User: A methionine lies among charged side chains on the strands of my target, a DUF6301 family protein from Corynebacterium. The binder is a nanobody, numbered sequentially rather than by an antibody scheme.

Target: MTTLNTVAKEQLCPLVTLLRDAPKPIPFEEFPALYEQLNWEKNRRRGGFTNYDINLPLAAVNEMRGELSRFNARVSDTIKERGAATQAAVRAAFPEVKQSITECIGFAPTGTPLYEEGADWDLDDGSVIRLAVGENVLEFMFMSKMIADLERYERRTGDRPRPSDGRE

Starting nanobody: QVQLQESGGGLVQAGGSLRLSCAASGSTFSINSMGWYRQAPGKEREFVAGISWDGGTNYADSVKGRFTISRDNDTVYLQMNSLKPEDTAVYYCAASRWLDYWDEDYVGYWGQGTQVTVSS

Co-folded model of the target and the binder:
Amino acid sequence: MTTLNTVAKEQLCPLVTLLRDAPKPIPFEEFPALYEQLNWEKNRRRGGFTNYDINLPLAAVNEMRGELSRFNARVSDTIKERGAATQAAVRAAFPEVKQSITECIGFAPTGTPLYEEGADWDLDDGSVIRLAVGENVLEFMFMSKMIADLERYERRTGDRPRPSDGRE
Amino acid sequence: QVQLQESGGGLVQAGGSLRLSCAASGSTFSINSMGWYRQAPGKEREFVAGISWDGGTNYADSVKGRFTISRDNDTVYLQMNSLKPEDTAVYYCAASRWLDYWDEDYVGYWGQGTQVTVSS
Repeated sequence: MTTLNTVAKEQLCPLVTLLRDAPKPIPFEEFPALYEQLNWEKNRRRGGFTNYDINLPLAAVNEMRGELSRFNARVSDTIKERGAATQAAVRAAFPEVKQSITECIGFAPTGTPLYEEGADWDLDDGSVIRLAVGENVLEFMFMSKMIADLERYERRTGDRPRPSDGRE
Repeated sequence: QVQLQESGGGLVQAGGSLRLSCAASGSTFSINSMGWYRQAPGKEREFVAGISWDGGTNYADSVKGRFTISRDNDTVYLQMNSLKPEDTAVYYCAASRWLDYWDEDYVGYWGQGTQVTVSS
């Protein structure tokens, strides 16, 4: 039985509730203060390390038009080898973390990602919290309303928008 | 989830040029950087060049001044000039959800690879 190490609920809840409750839009310049509140270390212009007990505790952010457009963190160990066995191990770890986020956030997932395996929690302000089954790791993602609306548009129309502003 | 398709590899004489392309499809809104790695026979895979969606670029020292990475929407190009036999390798397109990540550990998606052979 392969047991991929994952971040526990009590470490996830501060992250989930901070992002759920933050007034939106969140200014990009606030991300270092968010890291400080979480006891995370900023060590890059757009990211750093979490305090999570996992083998590669990466965190990253993105900016669009002065807003914090993405706020991401790894929430499991990262498996070095790629392939079907790795994917299966990550997928097997997904339900426990999904349940933890559901309990932290206070409601069940509202949807799934368009192009990847995972769960989405749509917040009342239009932003999205996502847990994704990555190629070799579970990834937590916060997406601003602006970014989430691009995917909502594509799902509704089948027309892939040009996201230059969302990827400055 | 994300599919990466390389093209443009082939055989070229030393001193020549090639242009590699990598088109991303699928959940491309989650991609914030793309780049190229290469692997020569009997060697470990090494970073070549990367571009993040905020416009930042980075190059391995061995290719600086000869290779140029660029982006057009979800397609990334590697212009390789002044090619040397040492550039012979399989070139892999790579994509990441993270900006400014030029370390293989941050790669989320890999292409199948395209062979570049530089004859002397």

How are candidates judged?

Expert: Each is compared with the best design so far, from which it is made. All structures and mutation effects are computed predictions, not measurements.

User: Does Trp53→His, in the nanobody's CDR2, gain or lose affinity?

Expert: The starting design has no reliable placement, so Trp53 has no known partners. The candidate is predicted to lose affinity and is dropped. Its placement is also uncertain, leaving the loss unexplained.

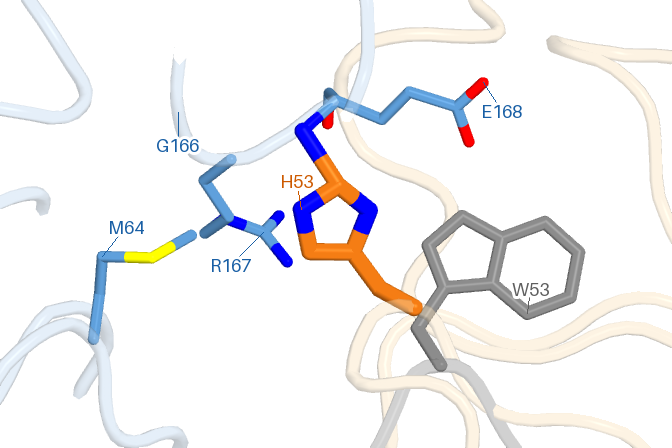
Trp53→His near target Met64 and Arg167, with the old side chain gray, the new one orange and target residues blue. Only one of the repeated predictions is pictured each time, with dashes for its possible hydrogen bonds; the text follows the consensus of the predictions, so the two can differ.

User: Will the target be bound less tightly after Arg97→Asn and Tyr106→Phe, at CDR3 positions whose contacts are unknown?

Expert: No, about equally tightly, by prediction. The pose stays unresolved, and neither mutation is kept.

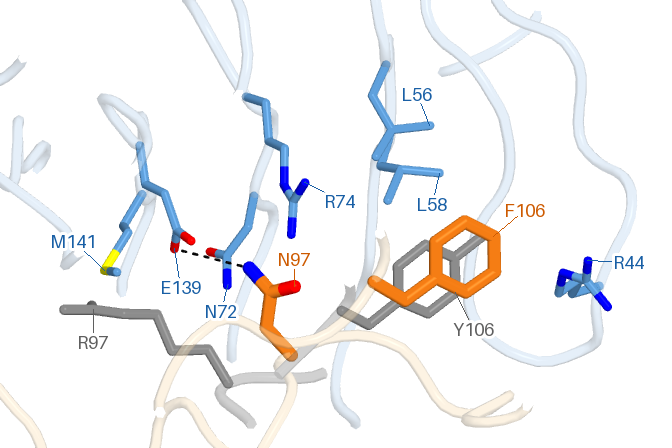
Arg97→Asn and Tyr106→Phe near target Leu58, Glu139 and Met141.

User: Are Gly26→Ala in CDR1 and Arg97→Phe likely to make this unplaced binder stickier?

Expert: Yes, it is predicted to be stickier, and both are kept. A credible pose emerges, with Ala26 against target Tyr115 and Phe97 against target Glu139 and Met141, the methionine in the strands. A nonpolar ring plausibly suits that methionine, though either mutation could be responsible.

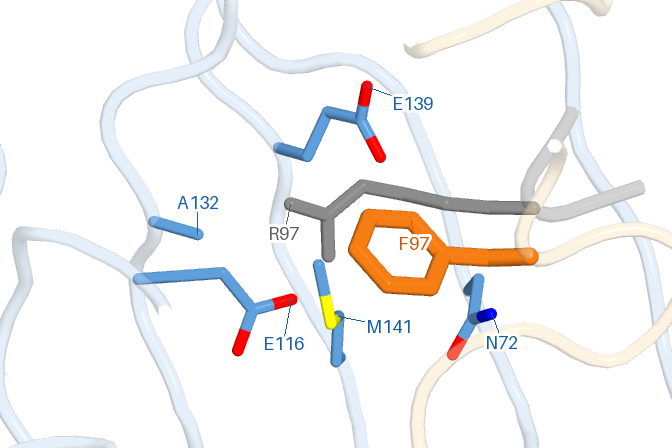
Arg97→Phe near target Glu139 and Met141.

User: In CDR3, Trp98 grazes target Ala60 and Tyr101 rests on target Arg44. Which way do Trp98→Tyr and Tyr101→Gln shift affinity?

Expert: Upward, in the prediction, and both carry forward. Tyr98 nestles against target Leu58, Ala59, Ala60 and Arg74 and hydrogen-bonds to Glu139, while Gln101 only brushes target Asn43. Binder Asp54 gains a salt bridge to target Arg46. The smaller, hydroxyl-bearing ring may fit these strands better, but its effect is not isolated.

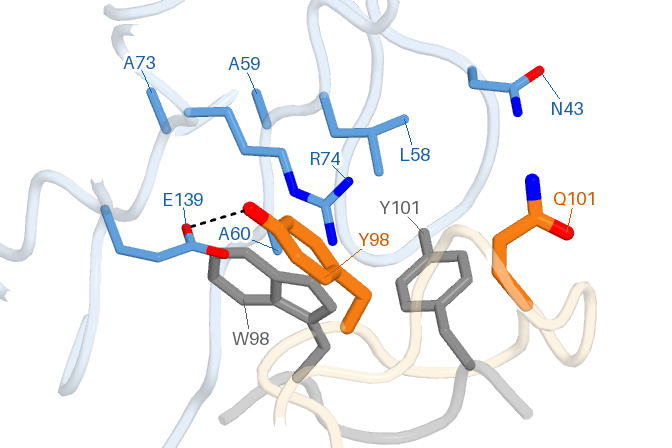
Trp98→Tyr and Tyr101→Gln near target Asn43, Ala60 and Glu139.

User: The backbone of CDR3's Val107 hydrogen-bonds to target Arg82. Does Val107→Glu gain or lose affinity?

Expert: It loses a great deal of predicted affinity, so valine stays. No dependable pose remains, and a backbone bond alone does not explain why the side chain matters.

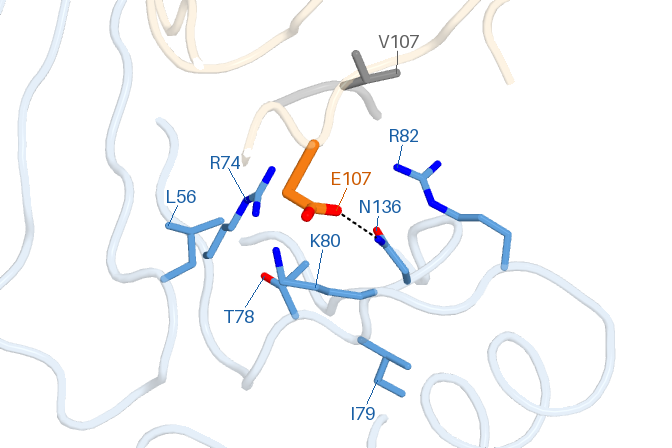
Val107→Glu near target Lys80 and Arg82.

User: Binder Ser27 hydrogen-bonds to target Glu154, and Asp105 contacts target Leu56 and Arg74 and pairs with Lys80. Gly108's backbone bonds to target Arg82, and Tyr109 lies on target Glu135. Will binding be looser after Ser27→Glu, Asp105→Glu, Gly108→Glu and Tyr109→Leu?

Expert: Yes, it is predicted to be far looser, and all are discarded. The placement becomes unreliable. Added negative charge near target glutamates or loss of the ring could contribute, but no single mutation can be blamed.

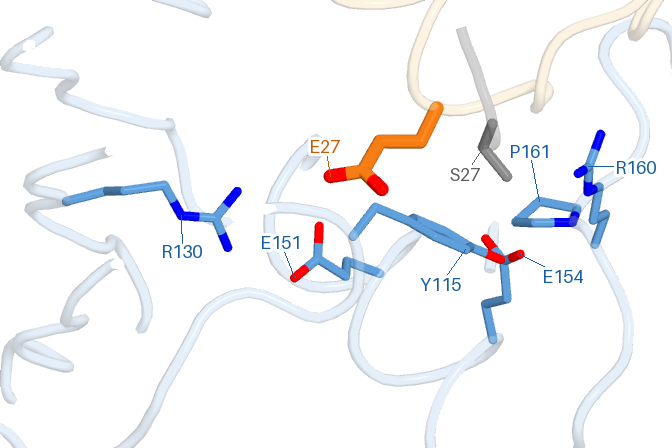
Ser27→Glu, overlaid on the earlier pose, near target Glu151 and Glu154.

User: Phe97 sits against target Glu139 and Met141. Is Phe97→Val likely to make the binder stickier?

Expert: No, it is expected to be less sticky, so phenylalanine stays. Valine scarcely reaches either partner, suggesting this spot needs a larger side chain. CDR1 gains some contacts, but binder Ala24 and Ser25 lose backbone bonds to target Arg160.

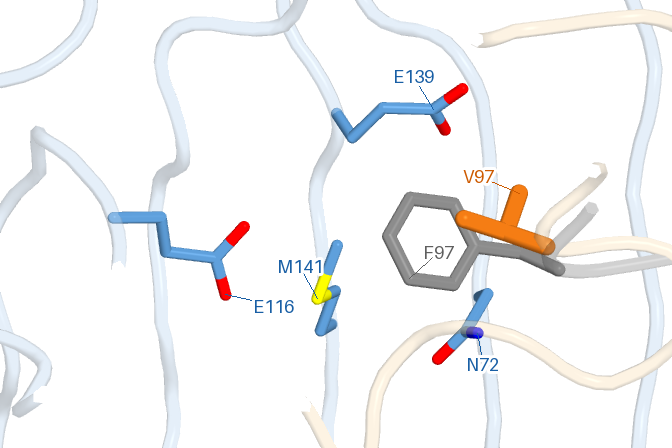
Phe97→Val near target Asn72, Glu139 and Met141.

User: Ser27 bonds to target Glu154, and Asp54 pairs with target Arg46. Predict how Ser27→Asn and Asp54→Met shift affinity.

Expert: Downward; predicted affinity drops, and neither is kept. The binder moves, with Asn27 on target Tyr115 and Met54 skimming target Met64 and Pro163. Losing both polar links may be the cost, along with Tyr98's contact with target Arg74.

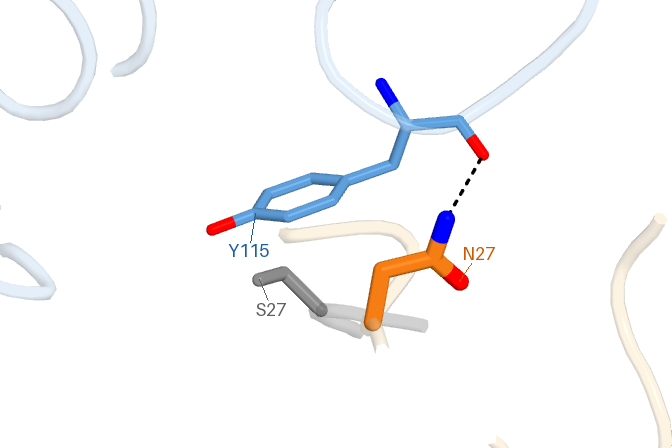
Ser27→Asn near target Tyr115, with the old binder overlaid on the new pose.

User: CDR1's Ser30 hardly reaches target Arg70 and Glu116. Does Ser30→Tyr gain or lose affinity?

Expert: It gains predicted affinity and becomes the best design so far. Tyr30 lies against target Arg70 and Ile147, and takes over from binder Phe29 in making a backbone bond to Arg70. Binder Asn32, Tyr98 and Tyr106 gain hydrogen bonds too. The ring probably fills space that serine leaves empty.

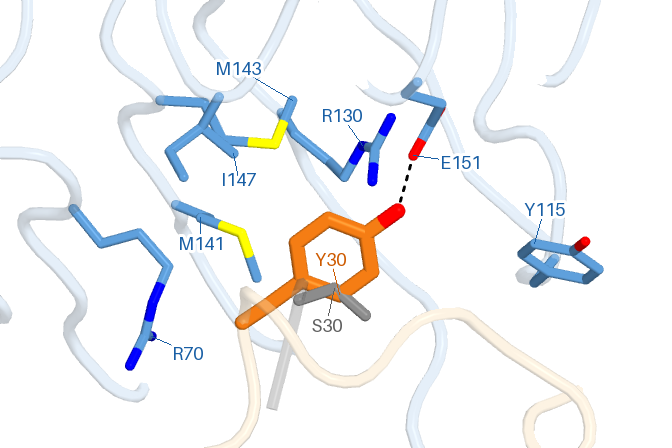
Ser30→Tyr near target Arg70, Met141 and Ile147.

User: Asp54 and CDR3's Asp100 now both form salt bridges with target Arg45, and Asp54 also touches target Arg46. Will Asp54→Pro and Asp100→Glu loosen binding?

Expert: No, modelled binding is about as tight, and neither is adopted. Pro54 grazes target Arg46, while Glu100 hydrogen-bonds to target Asn43 and the Arg46 backbone, perhaps offsetting the lost bridges.

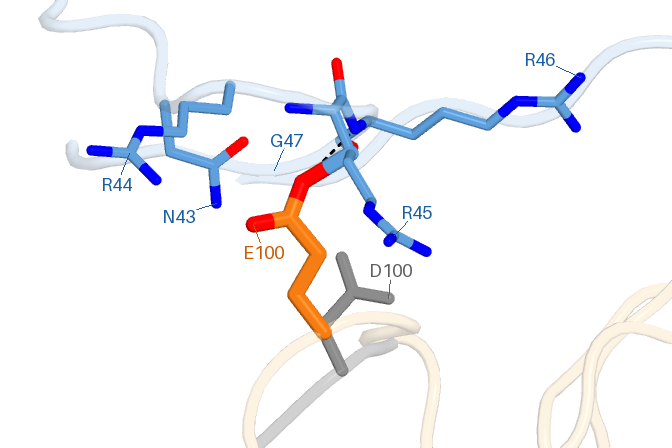
Asp100→Glu near target Asn43, Arg45 and Arg46.

User: CDR2's Ser52 brushes target Arg45, Asp100's partner. Are Ser52→Thr and Asp100→Glu likely to make the binder stickier?

Expert: No, predicted stickiness is about unchanged, and both are left behind. Each new residue only skims Arg45, so Asp100's salt bridge seems dispensable.

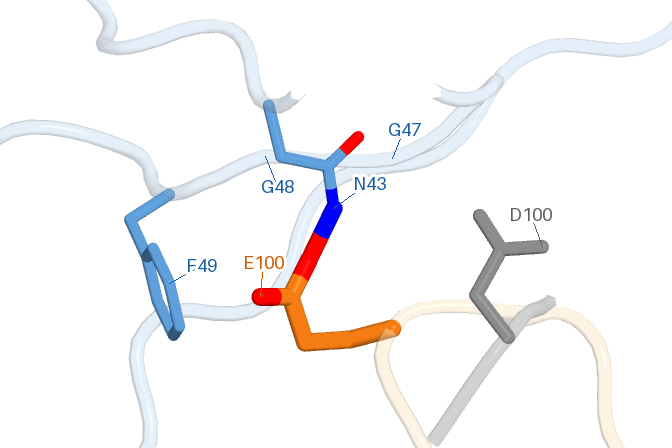
Asp100→Glu near target Asn43 and Phe49, with the old binder overlaid on the new pose.

User: Phe29 rests on target Leu150, Pro161 and Pro163, and Tyr30 on target Arg70 and Ile147. Which way do Phe29→Pro and Tyr30→Gly move affinity?

Expert: Steeply downward, by prediction, so both rings stay. Pro29 meets target Ile147, and Gly30's backbone bonds to target Asn62. The binder shifts, bringing its own Arg45 near the like-charged target Arg82. Removing both rings probably strips CDR1 of its support.

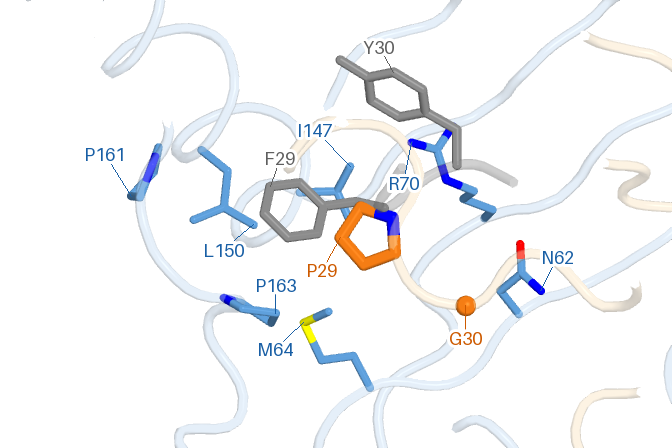
Phe29→Pro and Tyr30→Gly near target Arg70, Ile147 and Pro163.

User: CDR1's Asn32 hydrogen-bonds to target Val61, Asn62 and Arg70. Asp54 contacts target Arg45 and Arg46, Tyr106 target Leu58 and Arg74, and Gly108 target Arg82. Does combining Asn32→Gly, Asp54→Pro, Tyr106→Phe and Gly108→Ser gain or lose affinity?

Expert: It gains computed affinity, and all four carry forward. Gly32 gives up the hydrogen bonds, while Pro54 meets target Glu63 and bonds through its backbone to target Arg46. Phe106 keeps target Leu58, and Ser108 keeps target Arg82. Binder Tyr30 gains contact with target Tyr115 and a hydrogen bond to Glu116, so CDR1 may settle better, though the credit cannot be divided.

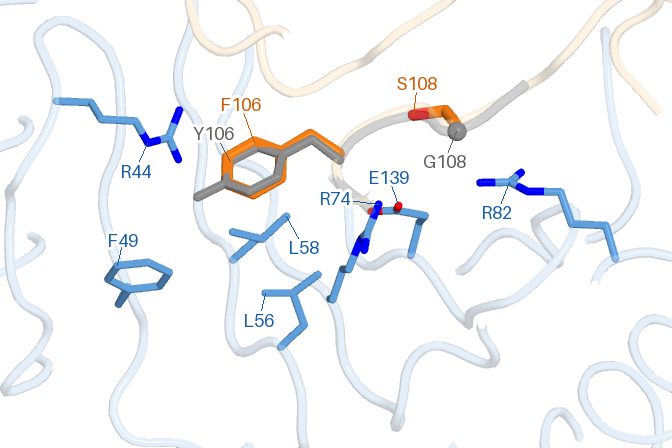
Tyr106→Phe and Gly108→Ser near target Leu58, Arg74 and Arg82.

User: Phe29 now lies on target Arg162 and Pro163. Will the target be held less tightly after Phe29→Arg?

Expert: No, the predicted hold is similar, and the mutation is not taken up. Arg29 still leans on Pro163, its long chain perhaps standing in for the ring.

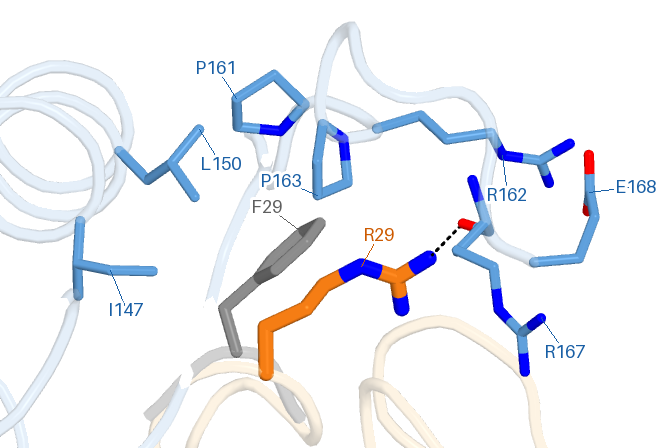
Phe29→Arg near target Arg162 and Pro163.

User: CDR3's Tyr109 hydrogen-bonds to target Glu116 and rests on Glu135. Is Tyr109→Ile likely to make the binder stickier?

Expert: No, it is predicted to be far less sticky, so tyrosine stays. Isoleucine cannot make that bond and hardly reaches Glu135, while binder Ser27 and Tyr30 lose contact with target Tyr115. The tyrosine may help seat both loops.

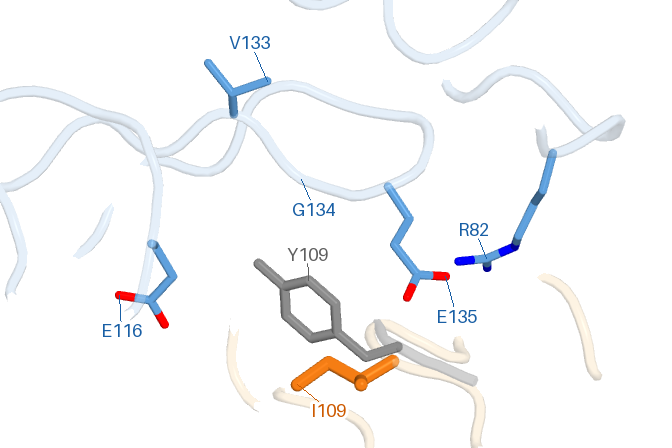
Tyr109→Ile near target Glu116 and Glu135.

User: Ala26 touches target Tyr115, while Trp53 covers target Met64, Pro163 and Arg167 and makes a backbone bond to Asn62. Predict how Ala26→Lys and Trp53→Thr shift affinity.

Expert: Downward; expected affinity falls, and neither is kept. Lys26 retains target Tyr115 and adds a backbone bond to target Arg160, but Thr53 merely brushes target Arg46 and Asn62. Losing the broad ring is the likelier cause, consistent with the histidine result, though lysine may contribute.

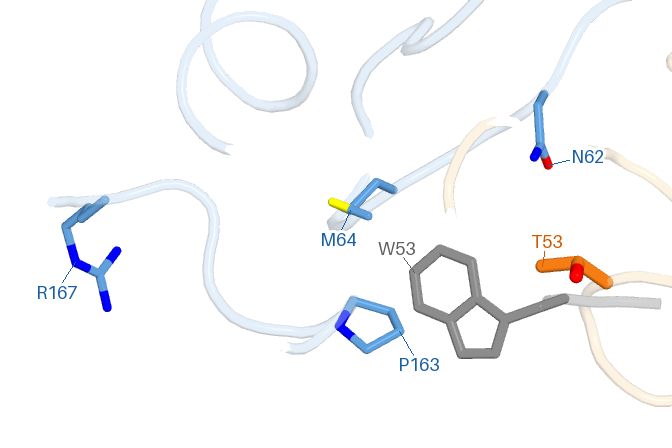
Trp53→Thr near target Met64, Pro163 and Arg167.

User: Which design is best overall, and what does this target want?

Expert: The candidate that adds Gly32, Pro54, Phe106 and Ser108 to Ala26, Tyr30, Phe97, Tyr98 and Gln101 is best. It has a confidently modelled interface and is predicted to bind far better than the start.

Its sequence: QVQLQESGGGLVQAGGSLRLSCAASASTFYIGSMGWYRQAPGKEREFVAGISWPGGTNYADSVKGRFTISRDNDTVYLQMNSLKPEDTAVYYCAASFYLDQWDEDFVSYWGQGTQVTVSS

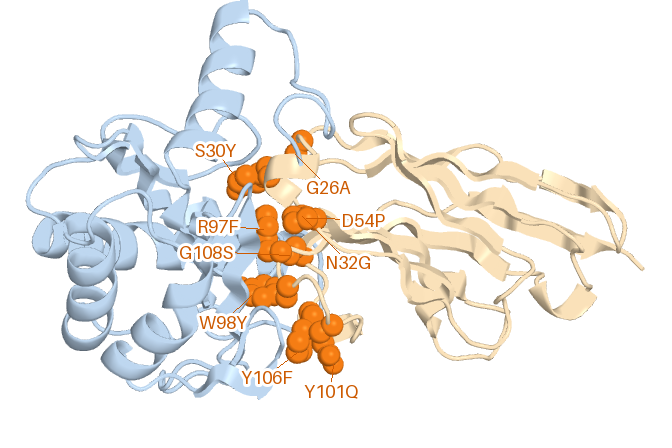
The whole complex, with the target pale blue, the binder pale orange and side chains that differ from the start as orange spheres.

The predictions favor aromatic side chains spread across the target's strands and neighboring loops. The clearest cases are binder Tyr30, against target Arg70, Met141 and Met143; Phe97, against target Glu139 and Met141; and Tyr109, bonded to target Glu116. Tyr98, bonded to target Glu139, and Trp53, over target Met64 and Pro163, fit the pattern on less direct evidence.

They tolerate arginine at binder position 29 and conservative changes at 52 and 100, and salt bridges to target Arg45 appear optional. They disfavor replacing the key rings with small or aliphatic side chains, and placing glutamate at binder position 107, where the backbone meets target Arg82.